# Changing a nanobody against a Mycoplasma surface protein

The target, from a BspA family leucine-rich repeat surface protein of Mycoplasma capricolum: MTIVQKNTKKVPKHLPLKINSLDETFKGLKSEKIENLEKWDTKNIKFLTKTFVDTDNFNQSINSWDVSNVIDMTKAFAGAKKFNIKFKFLRYIKG

The starting nanobody: QVQLQESGGGLVMTGGSLRLSCAVSGRTFNAFDFAWFRQAPGKEREFVSGMNVAIDSTYSADSVKDRFTISRDKTKNTVYLQMNSLKPEDTAVYYCAASFTMSTGPITNAKDYTYWGQGTQVTVSS

Predicted structure:
């Protein structure tokens, strides 16, 4: 999936079914929150590498995301200046 | 199935160095947070050093800060603990652990780690 514009505040409600990677998608994002982001069905996502790297203000909960099939999340939040929400778990555990 | 296997322990003199290795099986190496814990005779298992994959950071217990460094090699699916300036009080069984729970902060409680190795003995003599 391509990198979005840094001032993006809204994404499509549906994540295309063919997408299995969000590599760098929100790199350098300046927005605090993105409308519809929490509604994405992420069960097909395998890669979250650098997804929110170097974001300025992003601090939105994505606890709704199913990350059970993710195999790489290296630096997903590295340099995320404001991302410090107090919950400790971002992943659903699937048995 | 995820499996962890430690190696590299042994006997070393005070002031010496060792590097521990933890071989990790499975496809999710880059999705885990990793840590080293240790347990000395008669003591509870205690946190040593950890790494958070999502923010690409490492952190250590105060007692080993500046002496121990956790690292990894993604091409070998291996986690390391470099132990320098060893002291007799570092004598313990050292365990590698992995958490499948994504976090953006330190995970220092053993209960938050799902996968564990069998341990490797480190003995530091005077």
């Amino acid at each position: 999936m391509t990198i979005v514009q840094k001032n993006t505040k809204k994404v499509p409600k549906h994540l295309p079914l063919k997408i299995n990677s969000l590599d760098e998608t929100f790199k350098g994002l300046k927005s605090e929150k993105i409308e519809n982001l929490e509604k994405w069905d992420t069960k097909n996502i395998k890669f979250l590498t650098k997804t929110f790297v170097d974001t300025d203000n992003f601090n939105q909960s994505i606890n709704s995301w199913d990350v059970s099939n993710v195999i790489d999340m290296t630096k997903a939040f590295a340099g995320a200046k404001k991302f410090n929400i107090k919950f400790k778990f971002l992943r659903y555990i699937k048995g | 199935q995820v499996q962890l296997q430690e190696s590299g322990g042994g006997l070393v003199m005070t002031g010496g160095s060792l590097r521990l290795s933890c071989a990790v099986s499975g496809r999710t190496f880059n999705a885990f947070d990793f840590a080293w814990f240790r347990q000395a005779p008669g003591k509870e298992r205690e946190f040593v050093s950890g790494m958070n994959v999502a923010i690409d950071s490492t952190y250590s217990a105060d007692s080993v800060k500046d002496r121990f460094t956790i690292s990894r090699d993604k091409t070998k699916n291996t986690v390391y603990l470099q132990m320098n300036s060893l002291k007799p009080e570092d004598t313990a069984v050292y365990y590698c652990a992995a958490s499948f729970t994504m976090s953006t902060g330190p995970i220092t409680n053993a209960k938050d780690y799902t996968y564990w190795g069998q341990g490797t003995q480190v003995t530091v003599s005077s």

The site is a set of target loops between V67 and Y92, mixing hydrophobic side chains with charges such as D72 and K75. At the start, the binder's CDR1 meets target I71 to M73, CDR2 follows M73 to A78, and CDR3 reaches M73, F77, F83 and R91. Numbering is sequential along each chain, not an antibody scheme.

All structures and binding outcomes here are computed, and none has been measured. Each trial changes the best binder so far, the incumbent, which stays unless beaten.

## Trial 1: I55V/T104F

Suppose the binder gains I55V/T104F. What happens to binding?

Prediction: It probably weakens. In CDR2, V55 still meets target F77, and in CDR3, F104 meets target F77 and F83 as threonine did. Unchanged partners leave the decline unexplained.

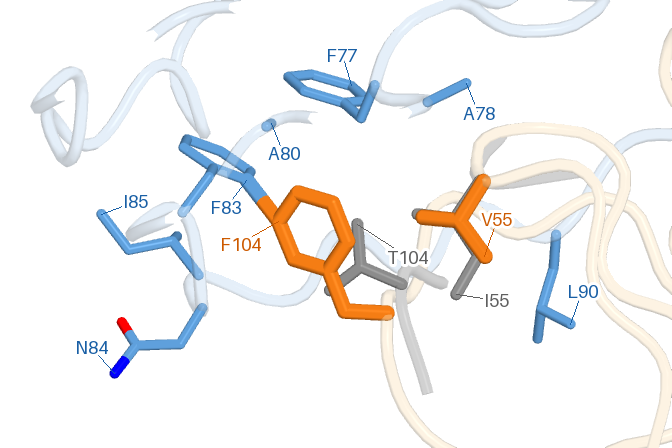
I55V/T104F near target F77 and F83, with old side chains gray, new ones orange and target residues blue. In every panel, a dashed line is a polar contact in that particular model; the description keeps to bonds found in a majority of the models.

## Trial 2: N30F/S103M

I'm worried N30F/S103M might wreck binding. Should I be?

Prediction: Yes, binding is expected to worsen. N30 in CDR1 hydrogen-bonds to target D72, which phenylalanine's side chain cannot do, while S103 in CDR3 has no stable partner. The variant cannot be placed reliably, so its contacts are unknown.

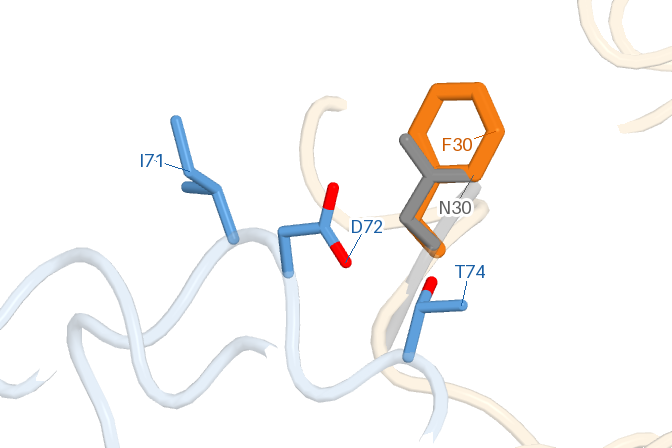
N30F beside target I71, D72 and T74.

## Trial 3: N30Q/T104F

Is binding diminished in the N30Q/T104F variant?

Prediction: Yes, greatly, and no dependable binding mode emerges. Glutamine keeps the amide but holds it farther out, perhaps too far for target D72. F104 could also be responsible.

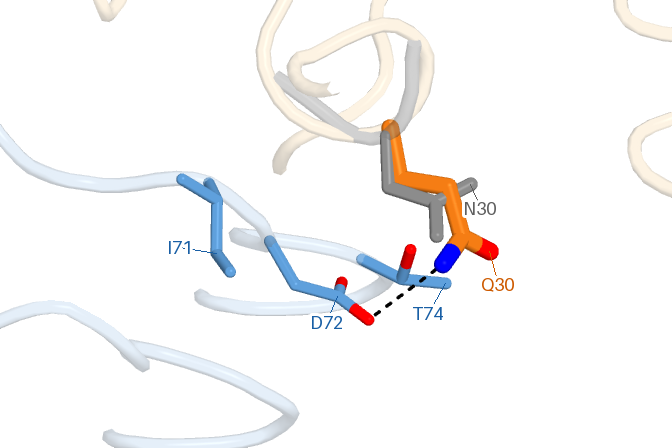
N30Q beside target I71, D72 and T74.

## Trial 4: A54F/D112L

What would A54F/D112L do to binding?

Prediction: It would likely weaken. A54 in CDR2 bonds through its backbone to target A76, F77 and A78. Phenylalanine adds side-chain contact with target M73, A76, F77 and F87 but loses the A78 bond, perhaps a cost of fitting the ring. Position 112 in CDR3 has no stable partner either way.

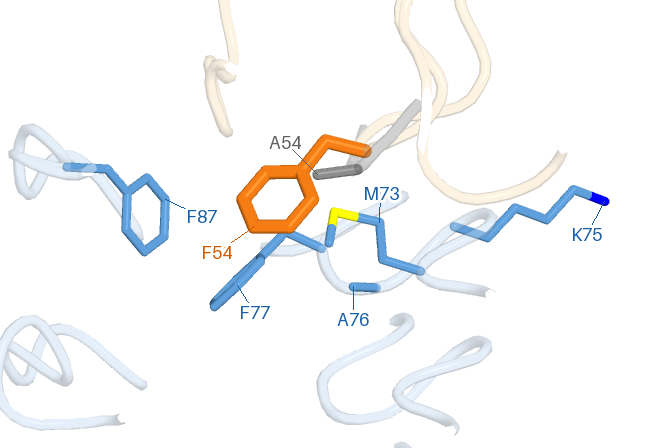
A54F among target M73, A76, F77 and F87.

## Trial 5: A54I/D56Y

Should I fear for binding with A54I/D56Y?

Prediction: No, it should improve greatly, and this becomes the incumbent. I54 reaches the same hydrophobic patch as phenylalanine while keeping the backbone bond to target A78. Nearby, Y56 trades a salt bridge with target K75 for contact with T74 and K75. Burying more surface without disturbing the backbone plausibly helps, though neither change is tested alone.

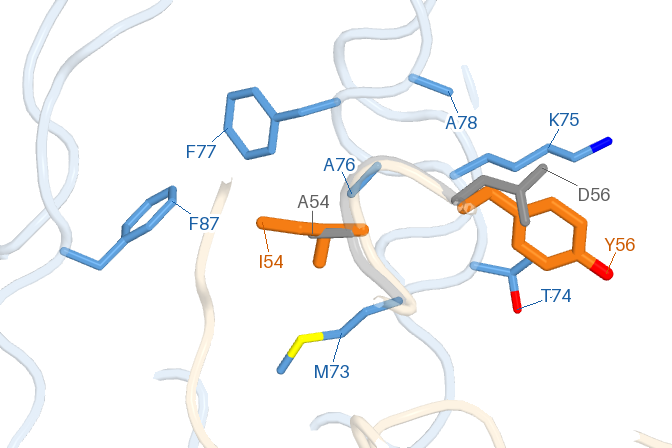
A54I/D56Y with target M73 through A78 and F87.

## Trial 6: N30W/I54W

Does N30W/I54W reduce binding?

Prediction: Yes, sharply, and the binder's placement becomes uncertain. N30's amide at target D72 and I54's fit near target F77 both give way to the largest side chain, so crowding at either spot is plausible.

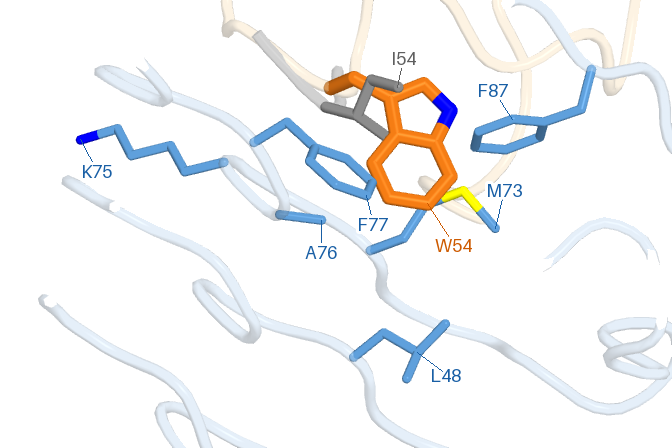
I54W among target M73, F77 and F87.

## Trial 7: N30Y/I54W

Suppose we introduce N30Y/I54W instead. How does binding respond?

Prediction: It likely falls steeply, again without a trustworthy structure. Tyrosine can donate a hydrogen bond, but from much farther out than asparagine, and W54 remains a suspect.

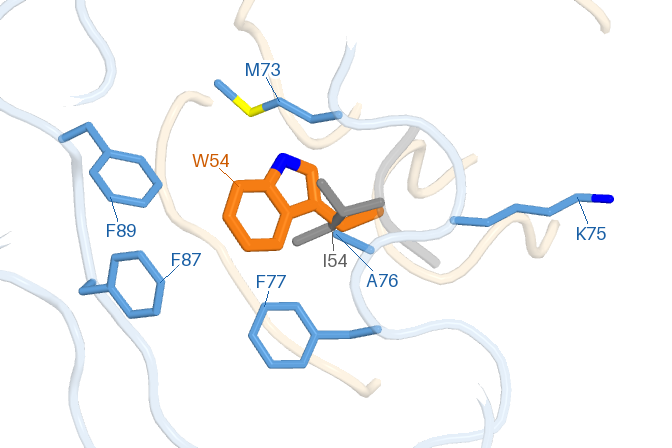
I54W near target M73, F77, F87 and F89.

## Trial 8: R27K/I54S/I55N

Might R27K/I54S/I55N spoil binding?

Prediction: Yes, it should be far worse. S54 keeps the backbone bonds and target F77 but loses contact with M73 and F87, and N55 moves from target F77 to A78. K27 in CDR1 only grazes target I71, as arginine did. Lost hydrophobic contact may outweigh a new salt bridge between binder D112 and target K88.

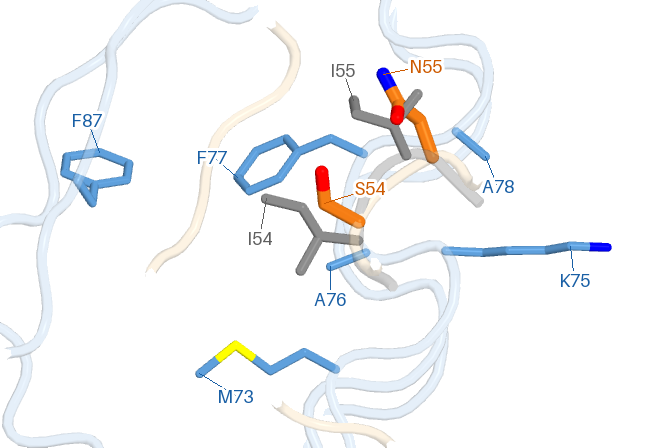
I54S/I55N near target M73, F77, A78 and F87.

## Trial 9: I54Y/Y115F

Is binding weaker with I54Y/Y115F?

Prediction: Yes, much weaker, with no reliable placement. Y115 in CDR3 has no lasting target contact, so suspicion falls on position 54, where every aromatic tried belongs to a losing design.

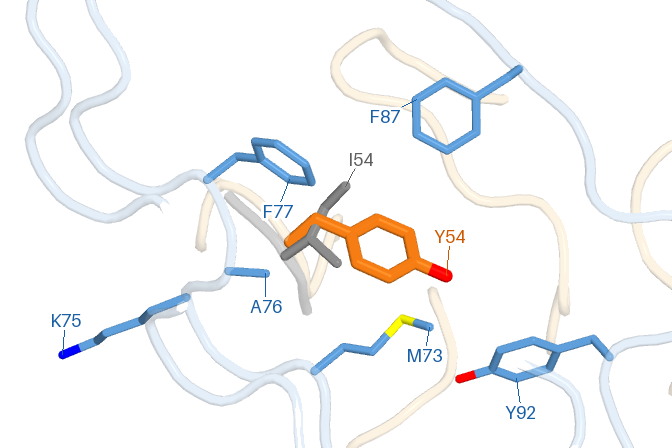
I54Y among target M73, F77, F87 and Y92.

## Trial 10: A31F/T104I

What happens if the binder carries A31F/T104I?

Prediction: Binding probably drops sharply, and the arrangement is unresolved. In the incumbent, A31 in CDR1 rests against target I71, and T104 against target F83 and F87. A ring may overfill the first spot, or the second may need threonine's hydroxyl.

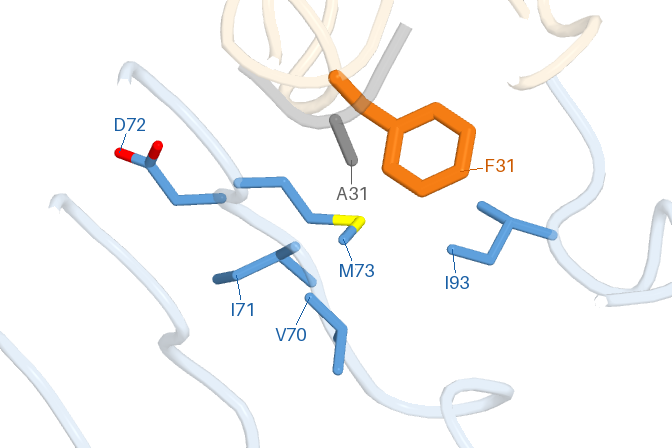
A31F near target V70 through M73 and I93.

## Trial 11: N30S/Y115F

Is N30S/Y115F cause for concern?

Prediction: Yes, binding should worsen. S30 keeps the backbone bond to target M73 but loses the hydrogen bond to D72, presumably being too short. New contacts, binder F115 with target I93 and binder K74 with target D72, apparently fail to compensate.

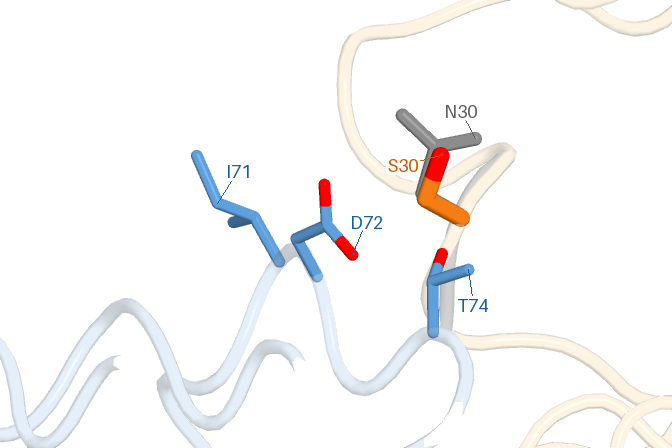
N30S beside target I71, D72 and T74.

## Trial 12: A31L/F100Y/M102Q

Does binding suffer with A31L/F100Y/M102Q?

Prediction: Yes, it is diminished. L31 spreads across target V70 to M73 and I93, and Y100 in CDR3 meets target Y92. But polar Q102 gives up methionine's contacts with target M73, F77, F87 and F89, making only a backbone bond to F87. That loss may matter, though the binder also shifts position.

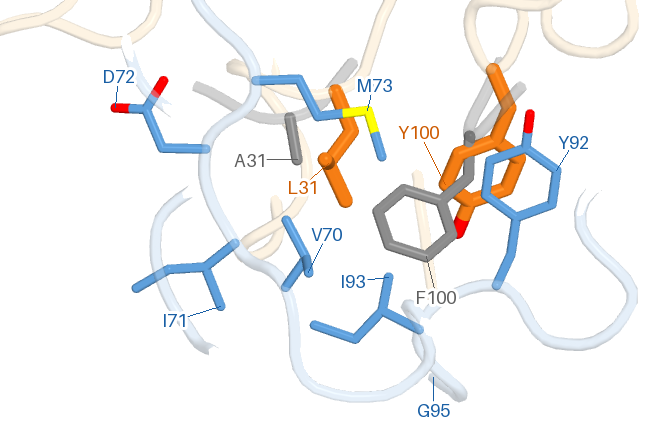
A31L/F100Y near target I71, M73, Y92 and I93.

## Trial 13: T101Q/Y115L

Suppose CDR3 receives T101Q/Y115L. What follows?

Prediction: Binding probably weakens. Neither original residue holds the target consistently; Q101 just brushes target F89, and L115 finds no partner. The contacts offer no explanation.

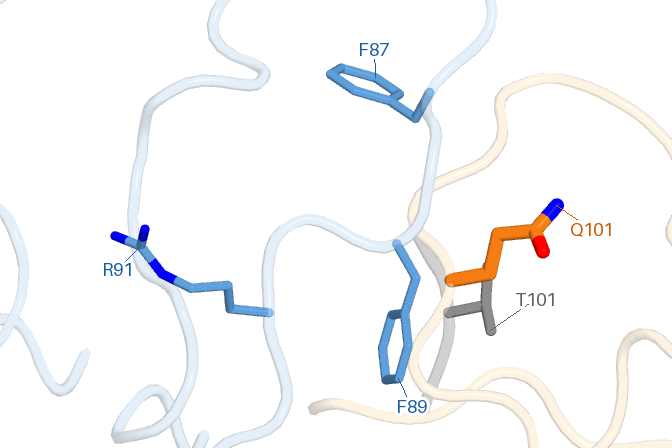
T101Q near target F87, F89 and R91.

## Trial 14: A31Y/F100N

Should I worry about A31Y/F100N?

Prediction: Yes, binding is expected to be far worse. Y31 leaves target I71 for M73 and I93, suggesting that a ring fits poorly in alanine's place. Position 100 swaps faint contacts around target V67 for equally faint ones around R91.

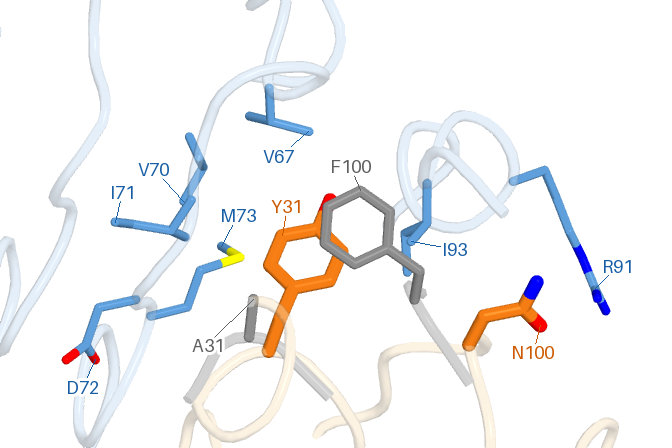
A31Y/F100N near target V67, I71, M73, R91 and I93.

## Trial 15: I55V/Y56E

Is binding reduced by I55V/Y56E?

Prediction: Yes, it declines. E56 restores a salt bridge to target K75 but loses T74, while V55 still meets target F77. This hints that a ring's broad contact serves better here than a charge pair.

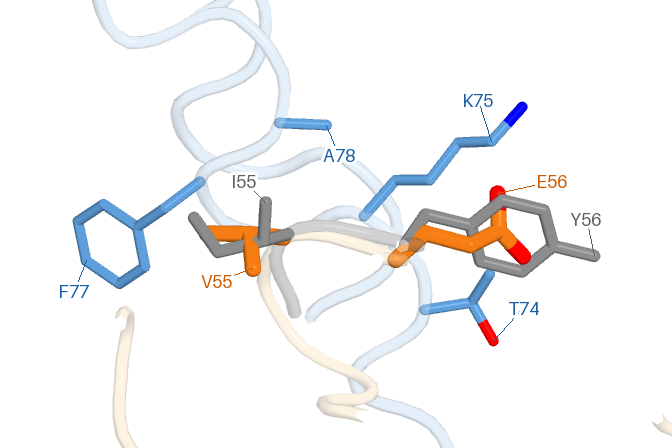
I55V/Y56E near target T74, K75 and F77.

## Trial 16: A31V/I55A

How would binding respond to A31V/I55A?

Prediction: It would likely improve, making this the incumbent. V31 keeps target I71 and adds V70, D72 and M73, while A55 only skims target F77 and A78. Binder F100 also settles against target V67 and M73. Valine may fill the space without crowding it, though alanine's share is unknown.

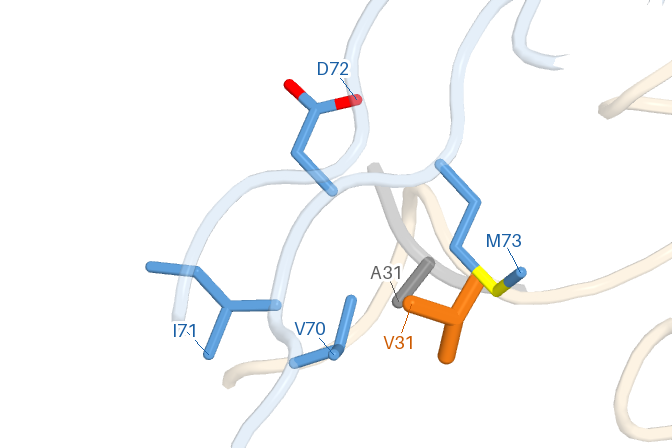
A31V against target V70 through M73.

## Trial 17: D112E/T114N

Could D112E/T114N harm binding?

Prediction: Yes, it should weaken. Neither CDR3 position has a stable target partner before or after. However, binder F100 loses target V67 and M73, and T104 loses target F77, suggesting an indirect effect on the loop.

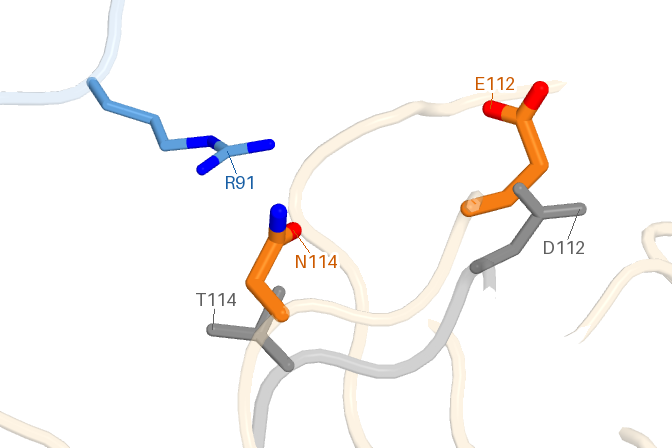
D112E/T114N with target R91.

## Trial 18: T28P/D33N/M102F

Is binding diminished with T28P/D33N/M102F?

Prediction: No, it is greatly enhanced, and this becomes the incumbent. In the previous incumbent, M102 makes just a backbone bond to target F87; F102 keeps it and nestles against target M73, F87 and F89. In CDR1, position 28 moves from target I93 to I71, N33 stays unengaged, and R27 gains a bond to target Y92's backbone. The ring suits this hydrophobic cluster, but proline's stiffness or the removed charge may also help.

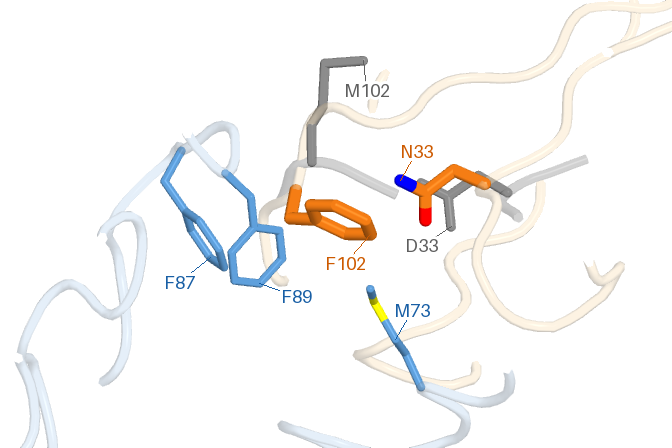
D33N/M102F with target M73, F87 and F89.

## Trial 19: I54A/F102M

Suppose we revert two positions with I54A/F102M. What happens?

Prediction: Binding likely weakens greatly. A54 keeps its backbone bonds but loses side-chain contact with target A76 and F77, and binder R27 loses its bond to target Y92. M102 retains phenylalanine's partners and adds target F77, so the smaller residue at 54 is the more visible suspect, without being isolated.

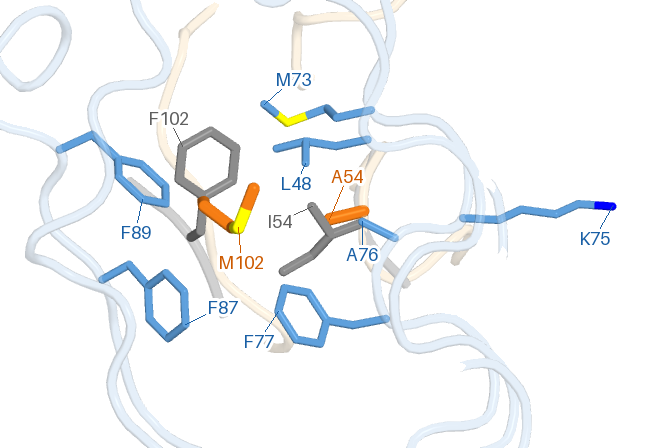
I54A/F102M among target M73, A76, F77, F87 and F89.

## The resulting design

The best design comes from trial 18: QVQLQESGGGLVMTGGSLRLSCAVSGRPFNVFNFAWFRQAPGKEREFVSGMNVIAYSTYSADSVKDRFTISRDKTKNTVYLQMNSLKPEDTAVYYCAASFTFSTGPITNAKDYTYWGQGTQVTVSS

It carries T28P/A31V/D33N/A54I/I55A/D56Y/M102F. Its interface is modelled with confidence, and it is predicted to bind far better than the start.

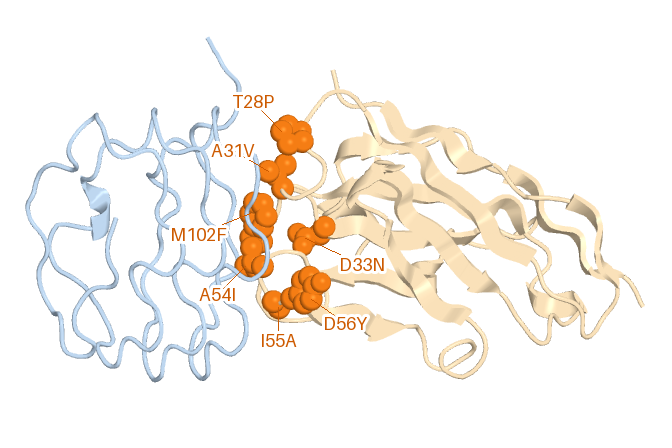
The final complex, with the target pale blue, the binder pale orange and changed side chains as orange spheres.

## What this target wants

The predictions favor backbone hydrogen bonds from binder positions 30, 53, 54 and 102, surrounded by well-sized hydrophobic side chains. In CDR1, they favor asparagine at 30 for target D72 and valine at 31 for target V70, I71 and M73. In CDR2, they favor isoleucine at 54 against target A76 and F77, and tyrosine at 56 over T74 and K75, with alanine tolerated at 55. In CDR3, they favor phenylalanine at 102 among target M73, F87 and F89, supported by binder F100 and T104.

They disfavor replacing N30, rings at 31 or 54, shrinking I54, glutamine at 102 and larger hydrophobic residues at 104. Because every trial combines changes, these preferences are inferences from the overall pattern.